Engineer: The target is the 5'-3' exonuclease domain from Buchnera aphidicola subsp. Baizongia pistaciae: IPKLIPDLLGLMGDNSDNIPGVPTVGKKTALILLKTFGSLENIYNNIEKIPKCLIKKAKTIYNNLHTYKKLAFLSQKLATIKTDINVNITTKKIKML

The starting antibody Fv is: VH: QVQLQESGPGLVKPSETLSLTCTVSGFSIENELIHWVRQAPGKGLEWLGVINDEENKEYNTPFTSRLTISVDTSKNQFSLKLSSVTAADTAVYYCARLERSALEHWGQGTLVTVSS VL: EIVLTQSPDFQSVTPKEKVTITCRASQSVNNYLHWYQQKPDQSPKLLIKHTSTLESGIPSRFSGSGSGTDFTLTINSLEAEDAATYYCQQADGVTRTFGQGTKLEIK

Predicted starting complex, target first:
């Protein structure tokens, strides 16, 4: 699912590319969450439903998603930058902030 | 190429158990979520439940006492059993693959008729 | 439990006219509402996901809108091939719920 690679890495991280992800969230959990909710944004819009998801250690995952929300979206952004061959828009946004 | 195919007996007697399989191809069932949906003749779609490759599952509430969904990863198959059937369980039964929150890939459906 | 109520249940329509189908949820589902088309003797086909995102290969005459509890599927210029039953589906959480369906027939 190429369009979801940044969201997947936002959750599970990628040690080889120094993308942190969310602690305790591995590939299986990240895939189930993305298949269930569709995107990283929607996972967070439905964060209170995580304890009832079809995943292992759902309460721990809920707590870590809540605690590390900024890291998840930073990891998603890092993964997006690595996959884009035309990534100039991000640079302009950083300068404007 | 993603494909799902339901199969089953076609005819089941009242009070017996309806048994169906969903055979998948073109994708690994690892980390997949397969949903079961049925449709009585002339009626709407009714969601039955969902299962993942590790047998984590949720059922639609009215079916919790009669419905069992399972998976056999060695055969790339998901299965459904519905016990104590009546004529109200006559329906086309579908399996479908969940992707990005929607049921993107559906089987062709299999009609099961409950009749004496 | 989320209940989806579609309106109308049935509509007979003339080709090239605009058709509007509504779906009301008993509680907010944000934008996590999908639309399916089902032609006679066929499996359901996903048309629109997340309220307004058209699936690949679906004609642009189909569109979706709404949020929260009130959603609309629009066919801007009906074609004969659009004769089908249309279902909304909520995708809020682990379970899925369908509306009762809206059957469109061509006059």
């Amino acid at each position: 699912i190429p369009k979801l690679i940044p969201d997947l890495l936002g959750l599970m991280g990628d040690n080889s590319d120094n993308i942190p992800g969310v602690p305790t969230v591995g590939k299986k959990t990240a895939l189930i969450l993305l298949k269930t909710f569709g995107s990283l944004e929607n996972i967070y819009n439905n964060i209170e439903k995580i304890p009832k998801c079809l995943i292992k250690k759902a309460k721990t995952i809920y707590n870590n998603l809540h605690t590390y929300k900024k890291l998840a979206f930073l990891s998603q952004k890092l993964a997006t930058i690595k996959t884009d061959i035309n990534v100039n828009i991000t640079t302009k946004k950083i300068k404007m902030l | 190429q993603v494909q799902l195919q339901e199969s089953g007996p076609g005819l089941v007697k009242p009070s017996e158990t309806l048994s169906l399989t969903c055979t998948v191809s073109g994708f690994s069932i690892e980390n997949e979520l397969i949903h079961w949906v049925r449709q009585a003749p002339g009626k709407g779609l009714e969601w039955l439940g969902v299962i993942n490759d590790e047998e984590n599952k949720e059922y639609n509430t009215p079916f919790t006492s009669r419905l069992t969904i399972s998976v056999d990863t060695s055969k790339n198959q998901f299965s459904l059993k519905l016990s104590s059937v009546t004529a109200a369980d006559t329906a086309v039964y579908y399996c479908a693959r969940l992707e990005r929150s929607a049921l993107e890939h559906w089987g062709q459906g299999t009609l099961v008729t409950v009749s004496s | 439990e989320i209940v989806l109520t579609q309106s109308p249940d049935f509509q007979s329509v003339t080709p090239k006219e605009k058709v509007t189908i509504t779906c009301r949820a008993s509680q907010s589902v944000n934008n996590y509402l999908h639309w399916y088309q089902q032609k006679p003797d066929q499996s359901p086909k996903l048309l629109i996901k997340h309220t307004s995102t058209l699936e690949s290969g679906i004609p642009s005459r189909f569109s979706g809108s709404g949020s929260g509890t009130d959603f609309t599927l629009t066919i801007n210029s009906l074609e004969a091939e659009d004769a089908a039953t249309y279902y909304c589906q909520q995708a809020d959480g682990v379970t899925r719920t369908f509306g009762q369906g809206t059957k469109l027939e061509i006059k």

Where do they meet?

Analyst: At a lysine-rich, largely helical surface including Lys28, Lys35 and Lys49, and a loop from Cys53 to Lys56. Binder residues are marked HC or LC for heavy or light chain, unmarked residues are the target's, and numbering is sequential along each chain. All structures and binding effects here are computed, with none tested experimentally.

Engineer: Does HC E54D with HC R100Q leave the target bound more firmly?

Analyst: No, about as firmly, by prediction. HC Asp54 forms salt bridges with Lys28 and Lys56, and HC Gln100 adds contact with Ile1, but LC Asp92 loses its bridge to Lys49. These may cancel out, and the start remains the parent sequence.

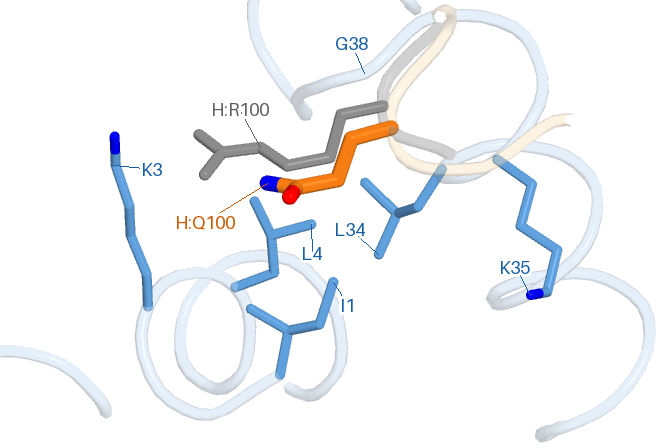
HC R100Q near Ile1 and Leu4, with the old side chain gray, the new one orange and target residues blue. Each close-up shows one of several predicted models, with close polar atoms joined by dashes; only those that persist from model to model count as bonds in the text.

Engineer: If the binder carries HC R97N and HC R100Q, does binding get stronger?

Analyst: No, predicted binding stays about the same. Replacing HC Arg97 removes a positive charge beside Lys35, but the Lys49 bridge again disappears, perhaps offsetting any relief.

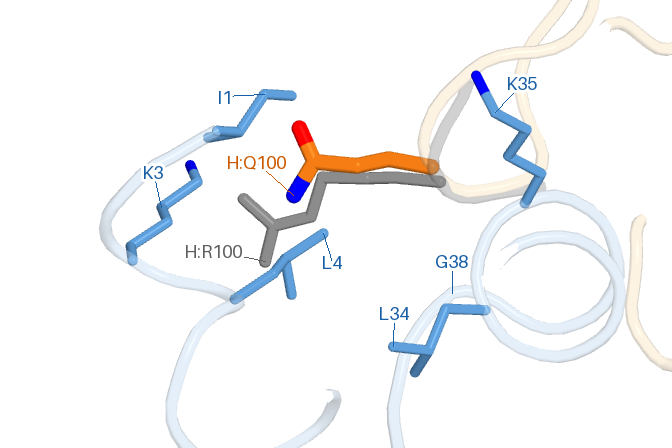
HC R100Q beside Ile1, Lys3 and Leu4.

Engineer: Are HC E54Q and HC S101A bad news for binding?

Analyst: Yes, the prediction is bad news. HC Ala101 keeps the backbone hydrogen bond to Lys35 but loses serine's contact with Phe37. HC Gln54 hardly reaches Lys28, which trades its bridge with HC Asp53 for one with HC Glu30. Either mutation could be responsible.

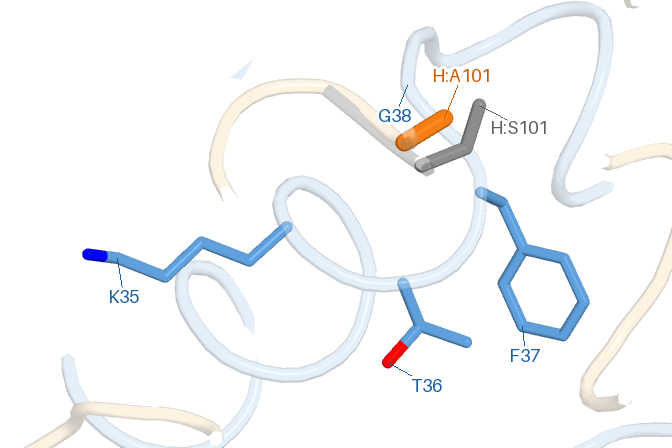
HC S101A beside Lys35 and Phe37.

Engineer: Does HC N56R weaken or strengthen binding?

Analyst: It greatly strengthens predicted binding, and this mutant becomes the parent sequence. Asparagine rests only against Leu54, whereas arginine lies along Leu54, Ile55 and Lys56. Covering more of the loop apparently outweighs the like charge of Lys56.

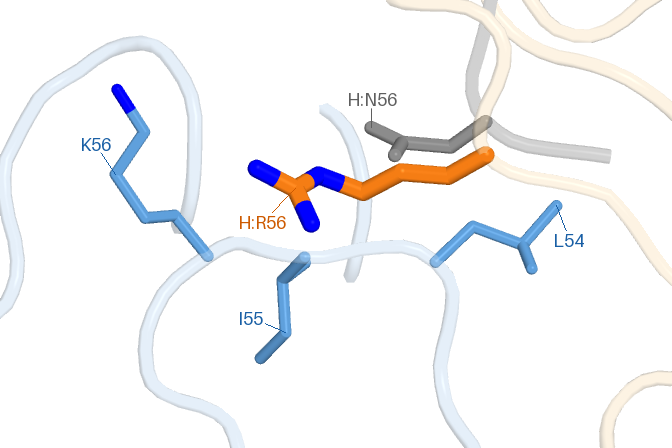
HC N56R beside Leu54, Ile55 and Lys56.

Engineer: Would HC R56I with HC S101Y help or hurt?

Analyst: Hurt, and badly, in the model. No reliable arrangement emerges, so the new contacts are unknown. Isoleucine may lack arginine's reach, or tyrosine may crowd the backbone pairing with Lys35.

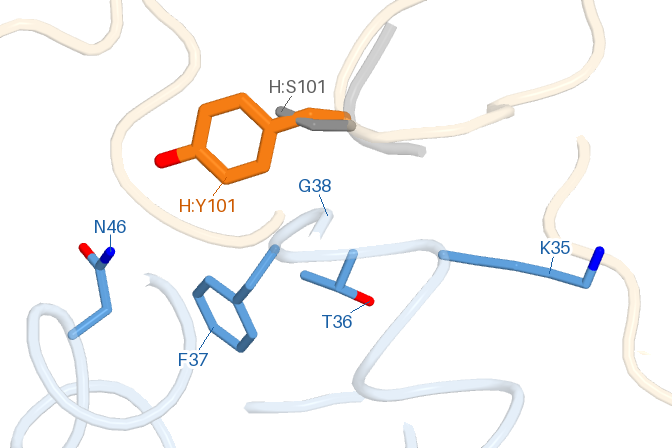
HC S101Y near Lys35 and Phe37.

Engineer: Do HC E58K and LC Y32F hold the target more firmly than the parent sequence does?

Analyst: Yes, a firmer hold is predicted, and both carry forward. LC Phe32 gives up tyrosine's hydrogen bonds to Asn42 and Asn45 and sits against Asn42 and Asn46. HC position 58 only grazes Leu54 either way, so the contacts leave the gain unexplained.

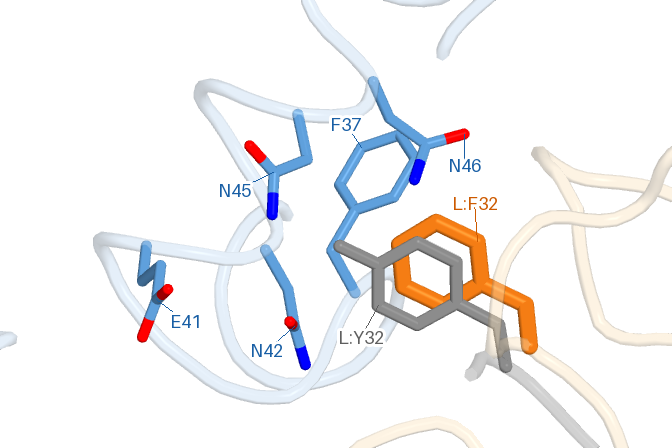
LC Y32F among Asn42, Asn45 and Asn46.

Engineer: With HC K57L and LC G93M, would binding get stronger?

Analyst: No, it is expected to weaken. HC position 57 stays peripheral. LC Met93 reaches Lys49 and Lys52, but LC Val94 leaves Cys53 and LC Arg96 loses its hydrogen bond to the Thr36 backbone. Replacing glycine may distort this binder loop.

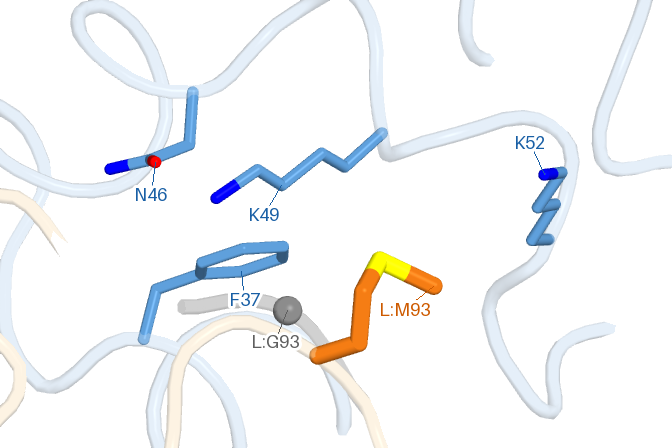
LC G93M near Lys49 and Lys52.

Engineer: Is HC L98D with LC V94T bad news?

Analyst: Yes, very bad news for predicted binding, with no dependable placement on the target. In the parent sequence, HC Leu98 rests on Lys35 and LC Val94 on Cys53. Making both polar plausibly spoils that nonpolar packing.

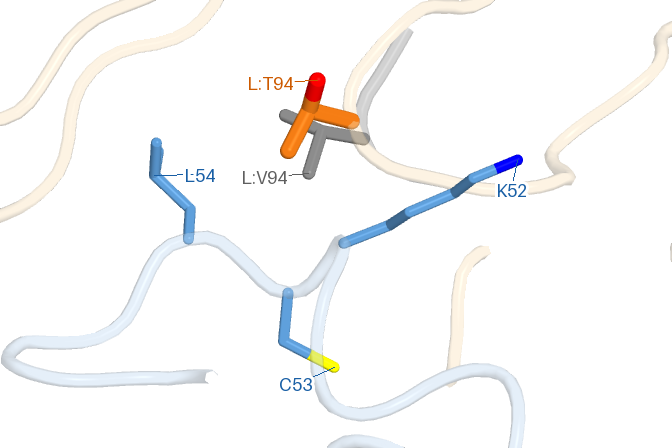
LC V94T near Cys53 and Leu54, with the old binder laid onto the new pose.

Engineer: Do HC N31Q and HC E54Y weaken or strengthen binding?

Analyst: They sharply weaken it in the model. HC Tyr54 adds contact with Ile32 and Lys56, but Lys28 loses both its hydrogen bond from HC position 31 and its bridge to HC Asp53. Extra packing seems a poor substitute for pairing that charge.

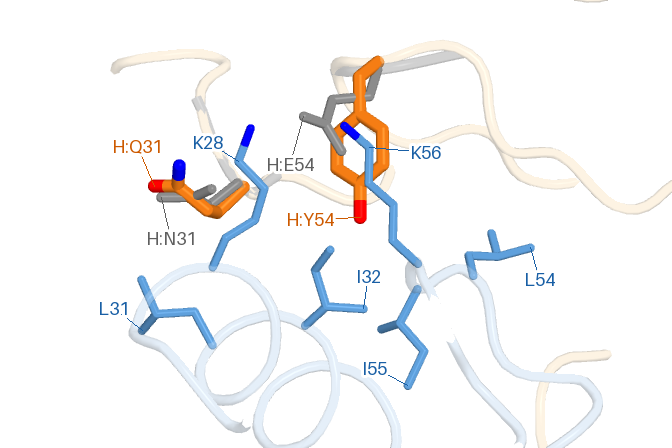
HC N31Q and HC E54Y around Lys28, Leu31 and Ile32.

Engineer: Would HC L98E with HC S101D help or hurt?

Analyst: They are predicted to hurt greatly. The binder sits differently, with both positions leaving Lys35: HC Asp101 bridges to Lys28, and the HC Glu98 backbone bonds to Lys56. A lysine-rich surface evidently need not reward extra acids.

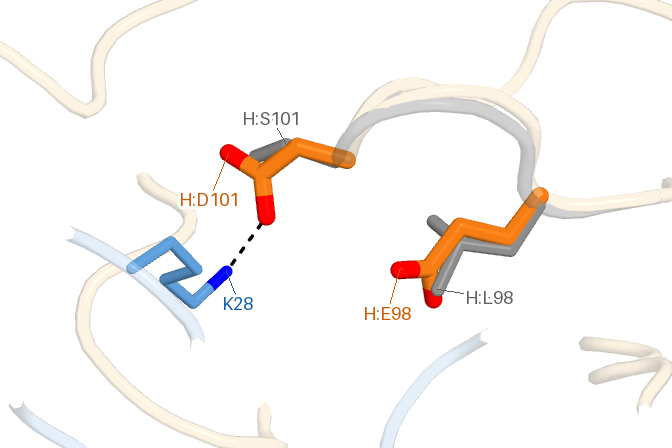
HC S101D and HC L98E with Lys28, the old binder laid onto the new pose.

Engineer: Does HC R100I leave the target more firmly bound?

Analyst: No, less firmly, as modelled. Arginine only skims the target, while isoleucine meets Ile1, Leu4 and Gly38. However, HC Leu33 and HC Asn52 lose their hold on Leu54, suggesting that the new packing draws the binder off the target loop.

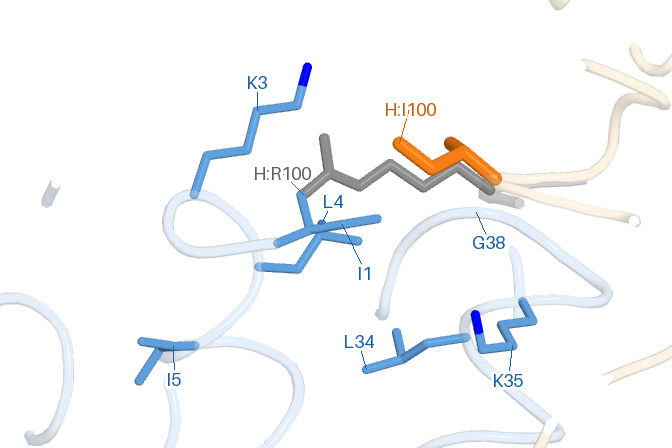
HC R100I near Ile1, Leu4 and Gly38.

Engineer: If the binder carries HC R56W and HC R100T, does binding get stronger?

Analyst: No, computed binding weakens instead. Tryptophan covers the same loop residues as arginine, and HC Thr100 touches Ile1. Yet HC Leu33 shifts from Leu54 to Ile32, and LC Asp92 loses a backbone hydrogen bond to Lys49. Neither mutation can be singled out.

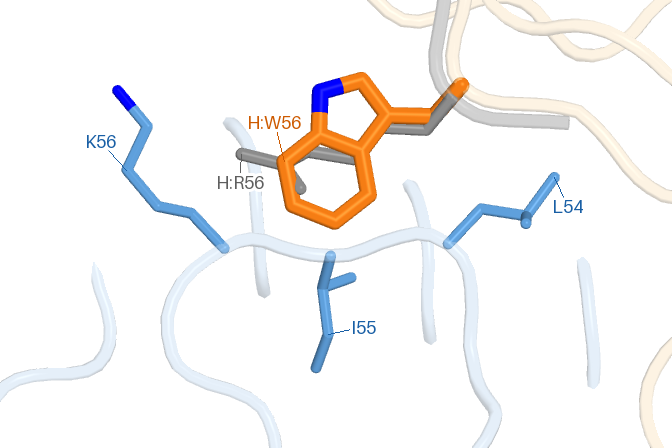
HC R56W beside Leu54, Ile55 and Lys56.

Engineer: Are HC E99W and LC G93H bad news?

Analyst: Yes, a large loss is predicted. HC Trp99 contacts Ile1, Leu4 and Lys35 but sacrifices glutamate's salt bridge to Lys35. LC His93 meets Lys49 while LC Val94 leaves Cys53, as with methionine. Both changes may contribute.

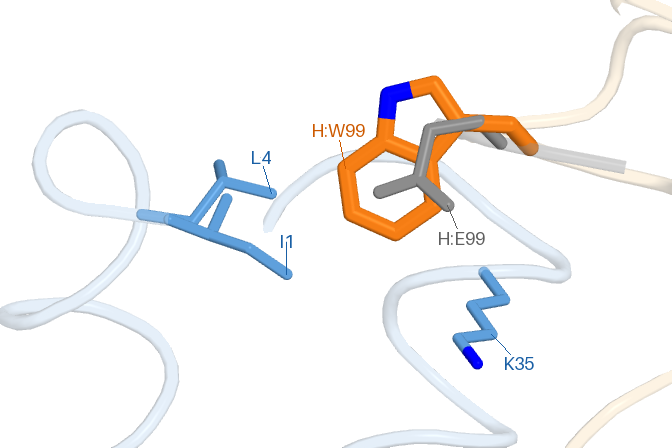
HC E99W near Ile1, Leu4 and Lys35.

Engineer: Does HC N52Y with HC R100H weaken or strengthen binding?

Analyst: It weakens predicted binding. HC Tyr52 exchanges a hydrogen bond to the Leu54 backbone for contact with Lys28 and Ile32, while HC His100 reaches Ile1, Lys3 and Leu4. HC Asn31 loses Lys28 and HC Leu33 loses Leu54, so the rings may displace useful contacts.

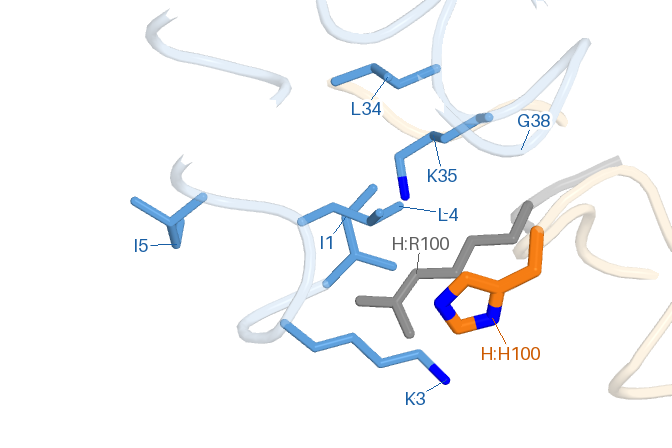
HC R100H near Ile1, Lys3 and Leu4.

Engineer: Would the reversal LC F32Y help or hurt?

Analyst: Neither, really, in the prediction, so phenylalanine stays. The hydrogen bonds to Asn42 and Asn45 return without benefit, perhaps because they merely replace bonds to water. This points to HC E58K as the source of the earlier gain.

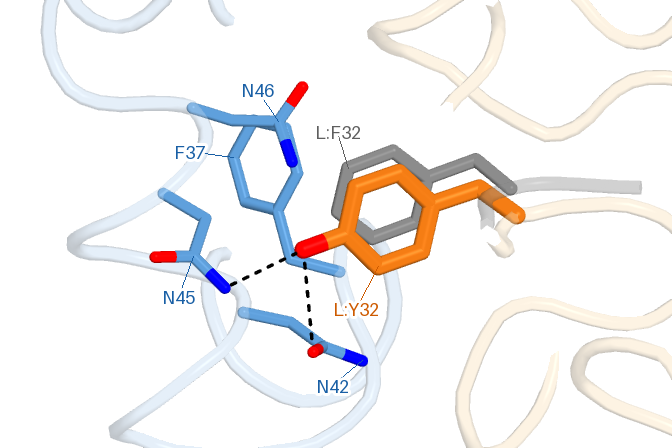
LC F32Y among Asn42, Asn45 and Asn46.

Engineer: Do HC L98Y and LC D92W hold the target more firmly?

Analyst: No, far less firmly by prediction, and the modelled arrangement is unreliable. Tryptophan cannot replace aspartate's salt bridge to Lys49, and tyrosine may not fit where leucine meets Lys35.

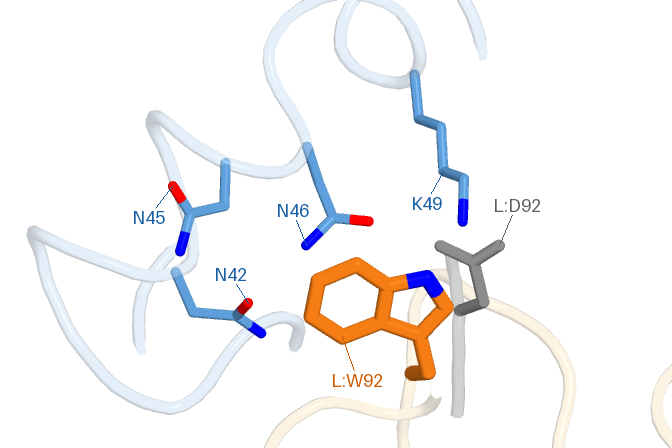
LC D92W near Asn46 and Lys49.

Engineer: With HC N31G and HC N52T, would binding get stronger?

Analyst: Yes, it is predicted to get stronger, and both are kept. The asparagines' hydrogen bonds to Lys28 and Leu54 go, but HC Thr52 nestles against Ile32 and Leu54. HC Leu33 moves onto Ile32 and Lys35, and HC Glu54 gains a bridge to Lys28. Smaller residues may allow a closer fit, though their separate contributions are unknown.

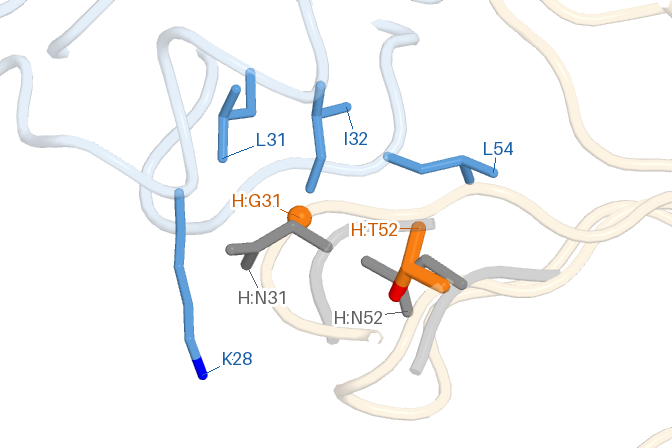
HC N31G and HC N52T near Lys28, Ile32 and Leu54.

Engineer: Which design is best overall?

Analyst: That mutant, combining HC N31G, N52T, N56R and E58K with LC Y32F. It has a confidently modelled interface and far better predicted binding than the start: VH: QVQLQESGPGLVKPSETLSLTCTVSGFSIEGELIHWVRQAPGKGLEWLGVITDEERKKYNTPFTSRLTISVDTSKNQFSLKLSSVTAADTAVYYCARLERSALEHWGQGTLVTVSS VL: EIVLTQSPDFQSVTPKEKVTITCRASQSVNNFLHWYQQKPDQSPKLLIKHTSTLESGIPSRFSGSGSGTDFTLTINSLEAEDAATYYCQQADGVTRTFGQGTKLEIK

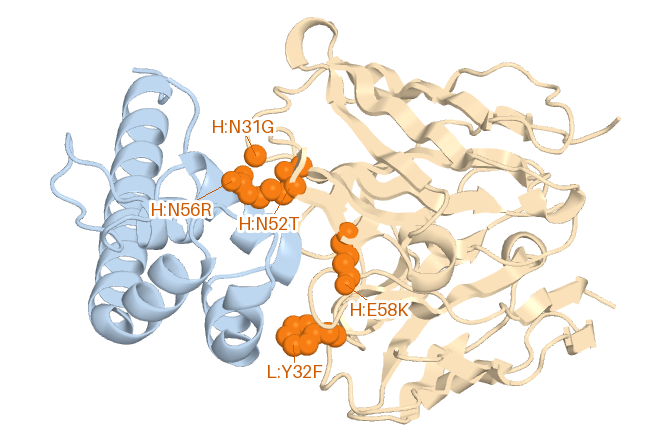
The final complex, with the target pale blue, the binder pale orange and side chains that differ from the start as orange spheres.

Engineer: What does this target want from a binder?

Analyst: The predictions favor well-placed acids: HC Asp53 and HC Glu54 at Lys28, HC Glu32 and HC Glu99 at Lys35, and LC Asp92 at Lys49. Around Leu54 they favor long HC Arg56, the clearest single gain, alongside compact HC Val50, HC Thr52 and LC Val94. HC Leu98 supplies nonpolar packing on Lys35, while small HC Ser101 and LC Arg96 bond to the target's backbone. Lysine seems preferable to glutamate at HC position 58, and LC position 32 accepts phenylalanine or tyrosine.

They disfavor chasing Ile1 and Leu4 at the expense of the Leu54 loop. Mutants that replace HC Leu98 or HC Ser101, enlarge LC Gly93, or swap interface acids for aromatics also fare worse, though that evidence comes from paired mutations.